# A nanobody against the helical face of Clostridium YjcQ

The surface of YjcQ covered by this nanobody centred on a helix carrying charged, polar and aromatic side chains, with a strand and loops alongside. The structures and binding effects described here are informed guesses from structure prediction, not measurements.

Target: MGVSLLPLENDLLRLKILWELYQSLFNVCYYGEIQTQRYKIESDNISNVLAALYYLDNKGYINVRNTKEKDVLIIYIRSRGIDEIEDRWKRGNMLLFGSAYNNILVREVNNENSKD

Starting nanobody: QVQLVESGGGLVQAGGSLRLSCAVSGRTSDISRMGWFRQAPGKEREFVAGIGWILGTSYVADSAKGRFTISRDNAKNSVYLQMDSLKPEDTALYYCAALGLGVPGNVRDPKDYSYWGQGTQVTVSS

A model of the two together, with the target as the first chain:
Amino acid sequence: MGVSLLPLENDLLRLKILWELYQSLFNVCYYGEIQTQRYKIESDNISNVLAALYYLDNKGYINVRNTKEKDVLIIYIRSRGIDEIEDRWKRGNMLLFGSAYNNILVREVNNENSKD
Amino acid sequence: QVQLVESGGGLVQAGGSLRLSCAVSGRTSDISRMGWFRQAPGKEREFVAGIGWILGTSYVADSAKGRFTISRDNAKNSVYLQMDSLKPEDTALYYCAALGLGVPGNVRDPKDYSYWGQGTQVTVSS
């Protein structure tokens, strides 16, 4: 498989990242600690994850800062990112995007699992 | 759907270590977060640790901070709970669980998780 994702897959990856950071707001005891949370990016798809992170950062949805450790970033969601996730959830767009993404991946997995 | 299979439980002496594994299969694209929960006899199921599916954002319950580490192996679609400095009060049935994409709620609340494994027993003796 190539390194590049299709445009729909890129949008879904960005949404998944934003959702994950949004959910982290409800798991910290002190909001200020979110702004110093460190993430070691370990993915078979690391270049696409990094591209999505910098895209979201350029849009002002998140903040991404490098650290001294390779592949370790400080990442936190900003109010524009929170608004985007909540707007999409309210309109059901989160489920719609998830369904489109699931249809692509489910078809590939089911084809491999159900081969005779 | 998503299938979760835990392994790695067993009997260990206090101060010892165990590593629990959760193999994830099926429609993994639906997952936003994985969690480890535990249930001791006569108690309610409680959160132990959680990890985000894409970034690996991890959180550990206060009772396990400094002793337990959750991690994910990208290549194997597996989630691990490294349990160090084990205490008798850690004795419980440990469950792996998955939280679906776009499901709002408290990531520490077992009622919000859609998929569950069968559980693996951890017993810590004095």
């Amino acid at each position: 498989m190539g390194v590049s994702l299709l445009p729909l897959e890129n949008d879904l990856l960005r949404l998944k990242i934003l959702w994950e950071l949004y959910q982290s707001l409800f798991n910290v005891c002190y909001y200020g600690e979110i702004q110093t949370q460190r993430y070691k990016i370990e993915s078979d798809n690391i270049s696409n994850v990094l591209a999505a992170l910098y895209y979201l950062d350029n849009k002002g949805y998140i903040n991404v800062r490098n650290t001294k450790e390779k592949d370790v970033l400080i990442i936190y969601i900003r109010s524009r990112g929170i608004d985007e996730i909540e707007d999409r959830w309210k309109r059901g767009n989160m489920l719609l995007f998830g369904s489109a993404y699931n249809n692509i991946l489910v078809r590939e997995v089911n084809n491999e699992n159900s081969k005779d | 759907q998503v299938q979760l299979v835990e392994s790695g439980g067993g009997l260990v002496q206090a101060g010892g270590s165990l590593r629990l594994s959760c193999a994830v299969s099926g429609r993994t694209s639906d997952i936003s977060r994985m969690g480890w929960f535990r249930q001791a006899p006569g108690k309610e199921r409680e959160f132990v640790a959680g990890i985000g599916w894409i970034l690996g954002t991890s959180y550990v319950a206060d009772s396990a901070k400094g002793r337990f580490t959750i991690s994910r192996d990208n290549a194997k679609n597996s989630v691990y709970l490294q349990m160090d400095s084990l205490k008798p009060e850690d004795t419980a049935l440990y469950y792996c669980a998955a939280l679906g994409l776009g499901v709002p709620g408290n990531v520490r609340d077992p009622k919000d998780y859609s998929y569950w494994g069968q559980g693996t027993q951890v017993t810590v003796s004095s």

Numbering is sequential along each chain, with no antibody scheme. At the start, the binder's CDR2 surrounded target E20, CDR1 reached target K16, and CDR3 lay against target W19, Q23 and W89. Each variant was built on the best design so far, the working design, and compared with it.

## CDR2 and the base of CDR3

For predicted binding, G56→M/Y59→R/L99→Y was harmful. Binder M56 leaned on target E42 but lacked the glycine's backbone hydrogen bond to target E20, and R59 gave up the tyrosine's contacts with target N27 and V28. Y99 only grazed target Q23, as the leucine had. The binder shifted, and no single change could be blamed.

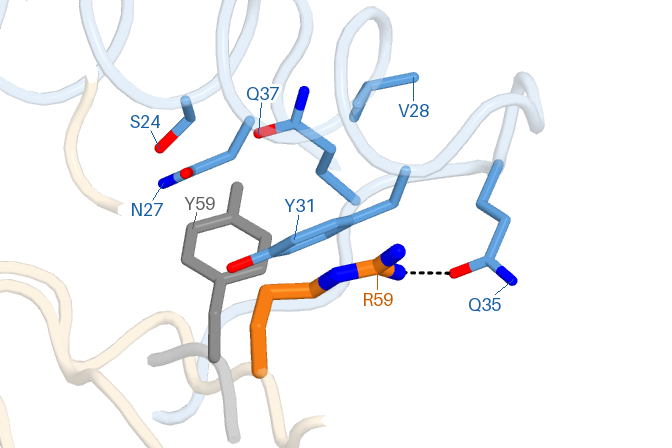
Y59→R near target S24, N27 and V28, with the old side chain gray, the new one orange and target residues blue. These views use one predicted model apiece and draw its polar contacts as dashes; some don't hold up in repeat predictions, and the text doesn't count them.

G56→D against the working design: the predicted advantage went to the working design. The aspartate only brushed target R38, Y39 and K40, and the backbone bonds from binder positions 56 and 57 to target E20 disappeared. An acid beside E20 may be unwelcome, or the turn may need glycine's flexibility.

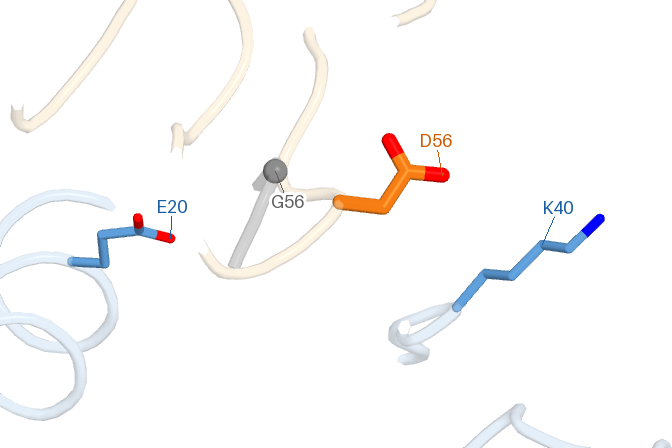
G56→D with target E20 and K40.

The model estimated that G100→L boosted binding, and it was kept. Neither residue touched the target steadily, and binder T57 even lost its backbone bond to target E20, so the contacts did not explain the gain. Leucine may have restrained CDR3.

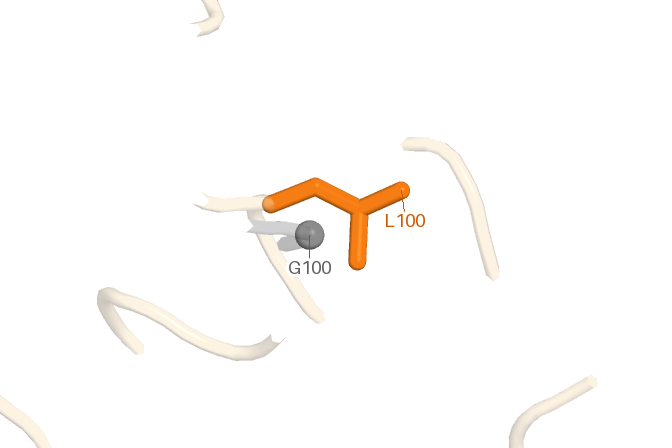
G100→L, with no target residue close enough to draw.

## The patch around target I17 and the neighbouring loops

As for L55→M/G102→S/P104→A, the binder was predicted to bind far worse. Binder M55 still reached target I17 and E20 but left L21, and A104 still touched target W89. S102 lacked the glycine's backbone bond to W89. As the binder shifted, its L101 and V107 also came off target W19 and Q23, so a loosened CDR3 may have contributed.

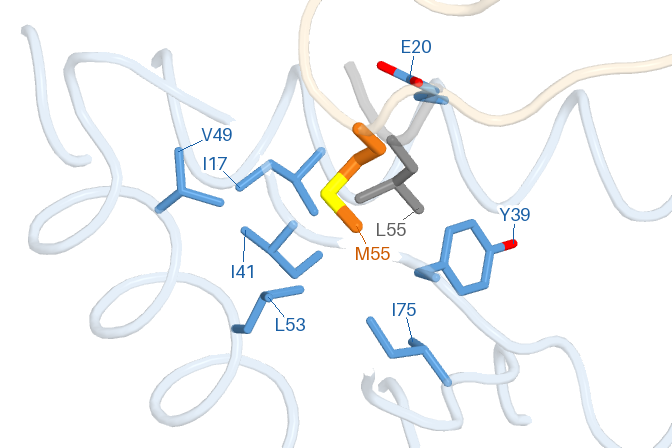
L55→M among target I17, E20, Y39 and L53.

When R27→Y/D30→M/L55→Y was introduced, predicted binding declined sharply. The model could not place this binder reliably. Binder R27 and D30 had contributed little contact, whereas L55 had nestled against target I17, E20, L21 and I34. Tyrosine might be too bulky there, though it was not tested alone.

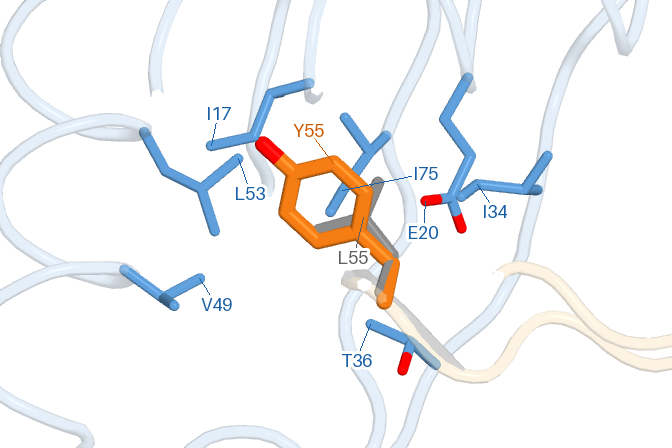
L55→Y laid onto the earlier pose, near target I17, E20, I34 and T36.

For predicted binding, S29→D/L55→E/L101→Y was very harmful. Again no dependable complex emerged. Binder S29 had made a backbone bond to target K16, and L101 had rested against target K16 and W19. Glutamate at 55 would put a charge among hydrophobic groups and beside target E20, a plausible but unproven cause.

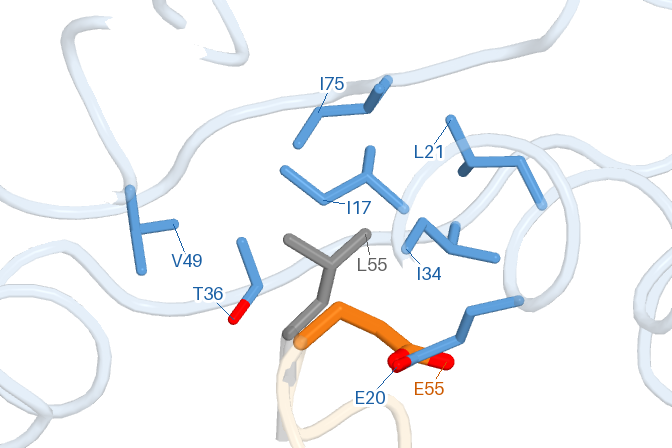
L55→E laid onto the earlier pose, near target I17, E20 and L21.

## The tip of CDR3

G105→V against the working design: the prediction favoured the working design. Like the glycine, the valine found no lasting partner. The binder shifted, its T57 gaining hydrogen bonds to target E20 while its Y59 left target V28, which did not clearly explain the loss.

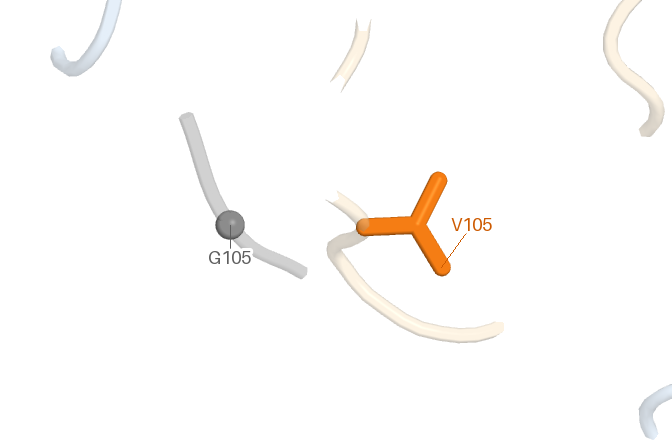
G105→V, with no target residue near enough to show.

The model estimated that T57→S/P104→G/G105→V improved binding, and all three were carried forward. This time binder V105 settled among target W19, Y22, F26 and W89, with a backbone bond to N27. G104 traded the proline's contact with W89 for a backbone bond to target Q23. S57 hydrogen-bonded to target E20 and touched Y39, where the threonine had touched I34.

Since valine alone had been unfavourable, its value evidently depended on the accompanying changes. Perhaps replacing the rigid proline let the loop deliver it to the aromatic patch.

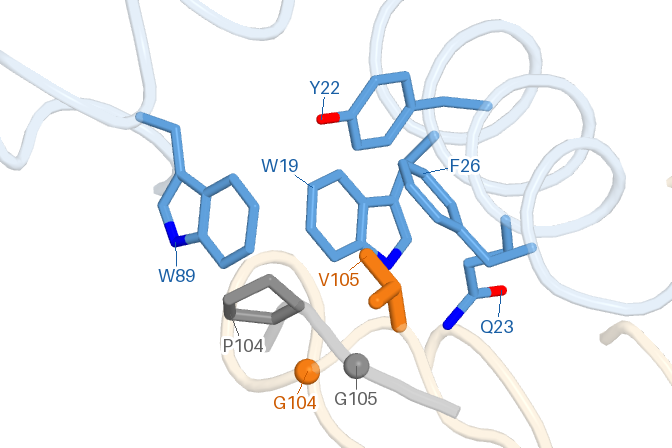
G105→V and P104→G with target W19, Y22, Q23, F26 and W89.

## Around target E20

As for L55→T, the binder was expected to bind far worse. Threonine added a side-chain hydrogen bond to target E20 but lost the leucine's contacts with target I17 and L21. The binder shifted, its G56 and S57 released E20, and new bonds from its R33 did not compensate. This isolated change suggested that position 55 needed hydrophobic reach more than another polar group.

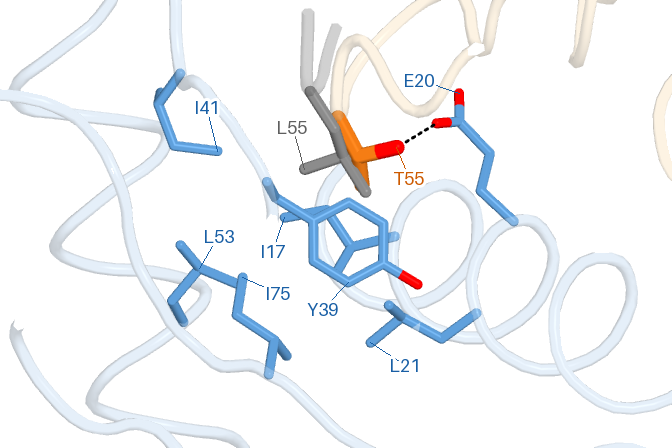
L55→T near target I17, E20, L21 and Y39.

When S57→G was introduced, predicted binding held steady, and the serine stayed. Binder positions 56 and 57 lost their bonds to target E20, while binder W53 gained one through its backbone and Y59 met target S24. Those replacements may have offset the loss.

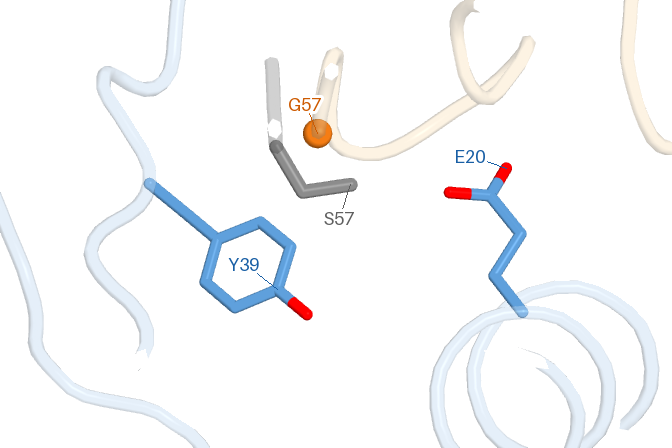
S57→G with target E20 and Y39.

## CDR1 and the flanks of the site

For predicted binding, T28→S was inconsequential, and it was not kept. The binder's threonine had only skimmed target K16 and the serine made no lasting contact, so little was at stake.

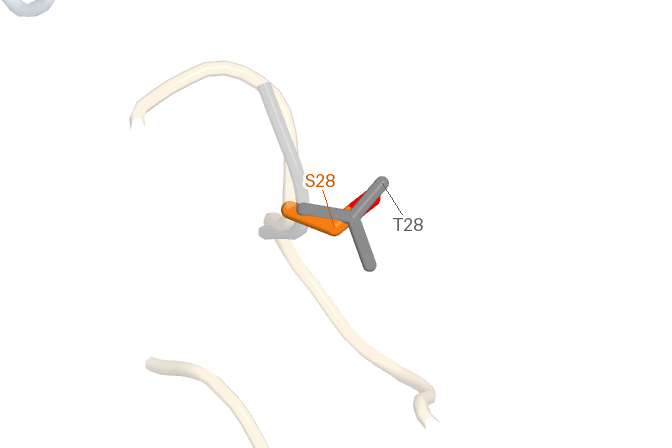
T28→S, with no target residue within drawing distance.

Y59→S/G102→W/V105→Y against the working design: the computed edge lay with the working design. Binder W102 spread across target L15, W19, W89, M94 and their neighbours, but lacked the glycine's backbone bond to W89. Y105 hydrogen-bonded to target Y22 yet lost the valine's hold on F26 and N27. S59 also let go of N27, and binder R33 lost its bond to target Q23. The added aromatic contact apparently did not cover these losses.

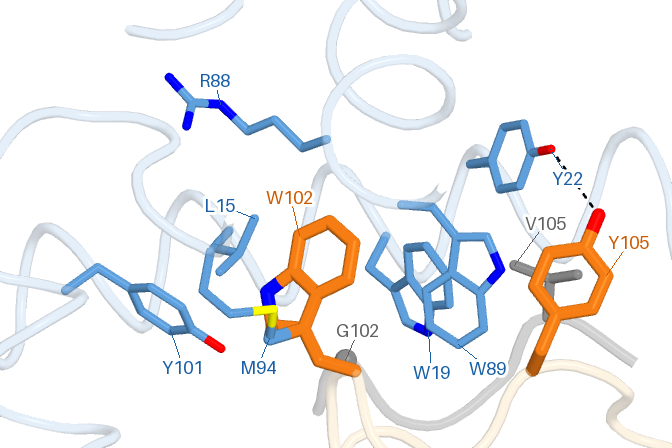
V105→Y and G102→W near target L15, W19, Y22 and W89, with the old binder laid onto the new pose.

The model estimated that S32→G/G52→K greatly diminished binding. It gave no trustworthy placement for the binder. Binder S32 had lightly touched target W19, E20 and Q23, and G52 had sat just off E20. Lysine might seem a natural partner for that acid, but there may have been no room for it.

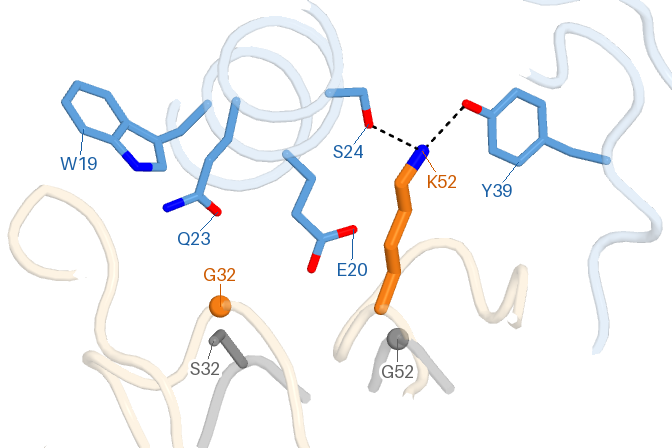
G52→K and S32→G near target W19, E20 and Q23.

As for D30→E/G52→N/G104→K, the binder came out far worse in predicted binding. It docked differently, with its N52 drifting from target E20 toward L12 and its K104 lacking the glycine's bond to target Q23. Binder E30, unlike the aspartate, bonded to target S43 and the backbone of D44, but sat near D44's like charge. Either glycine replacement could have upset the original fit.

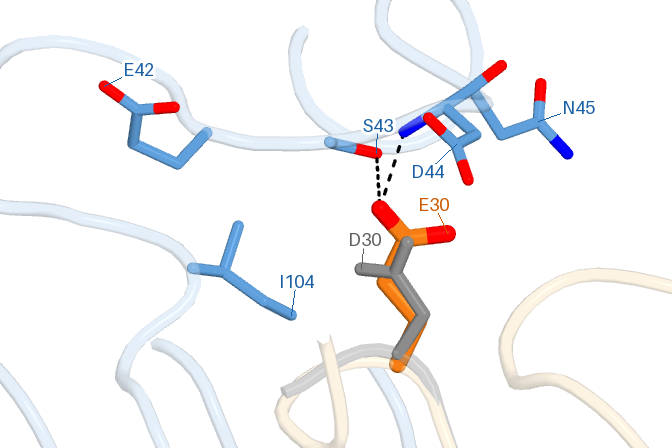
D30→E near target E42, S43 and D44, with the old binder laid onto the new pose.

## The helix face from target K16 to N27

When S32→V/L99→Q was introduced, predicted binding improved, and both changes were kept. Each turned a glancing contact into a definite one. Binder V32 lay against target K16 and W19, whose long aliphatic chain and ring suit a small hydrophobe. Binder Q99 hydrogen-bonded to target Q23, which leucine's side chain could not do. Their separate contributions remained unknown.

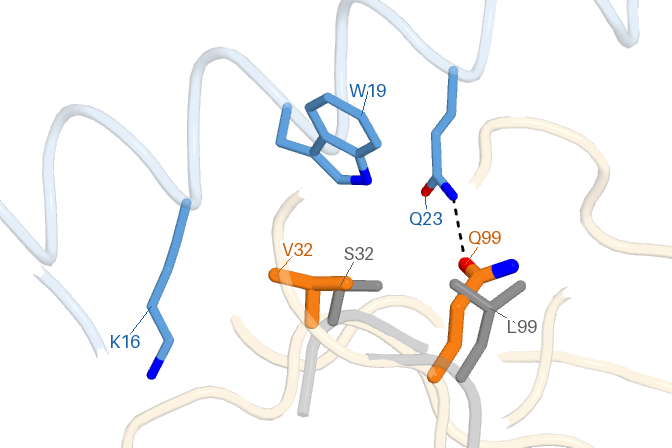
S32→V and L99→Q with target K16, W19 and Q23.

For predicted binding, G52→Y/V107→S was harmful. Binder Y52 reached along target E20, Q23 and S24 and bonded to S24 and N27, while S107 replaced the valine's packing against N27 with hydrogen bonds. However, binder L55 lost its packing against target I17 and E20, and G56 lost its E20 bond. The new contacts seem to have come at the expense of CDR2's fit.

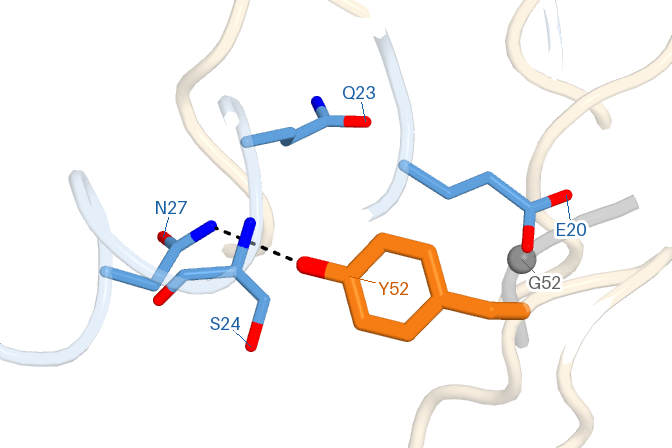
G52→Y with target E20, Q23, S24 and N27.

## What this surface wants

The best design carried S32→V/T57→S/L99→Q/G100→L/P104→G/G105→V. It was predicted to bind far better than the start, with a confidently modelled interface.

Its sequence: QVQLVESGGGLVQAGGSLRLSCAVSGRTSDIVRMGWFRQAPGKEREFVAGIGWILGSSYVADSAKGRFTISRDNAKNSVYLQMDSLKPEDTALYYCAAQLLGVGVNVRDPKDYSYWGQGTQVTVSS

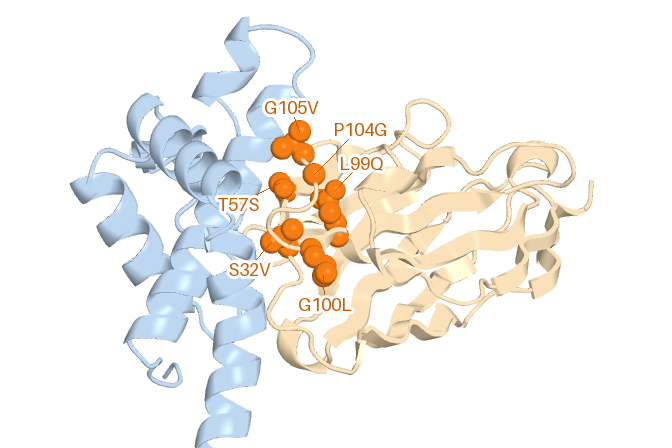
The whole final complex, with the target pale blue, the binder pale orange and side chains differing from the start as orange spheres.

The predictions favoured a CDR2 that offered backbone hydrogen bonds to target E20, with binder I54 against target L13, K16, I17 and V49, and L55 against I17, L21 and Y39. Every variant replacing L55 fared far worse, though only threonine was tested alone. Glycine was preferred at binder 56, while 57 accepted serine or glycine.

Across the helix, they favoured modest hydrophobes around target W19: binder V32, L101 and V105, the last in combination with G104 and S57. Target Q23 suited polar partners, namely binder R33, Q99 and the G104 backbone. Leucine at binder 100 was favoured without touching the target.

They argued against an acid at binder 56 and a short polar side chain at 55. More tentatively, since other changes came along, they argued against replacing G52, G102 or Y59. Extra hydrogen bonds and larger rings did not pay off in variants that gave up the existing fit along the helix.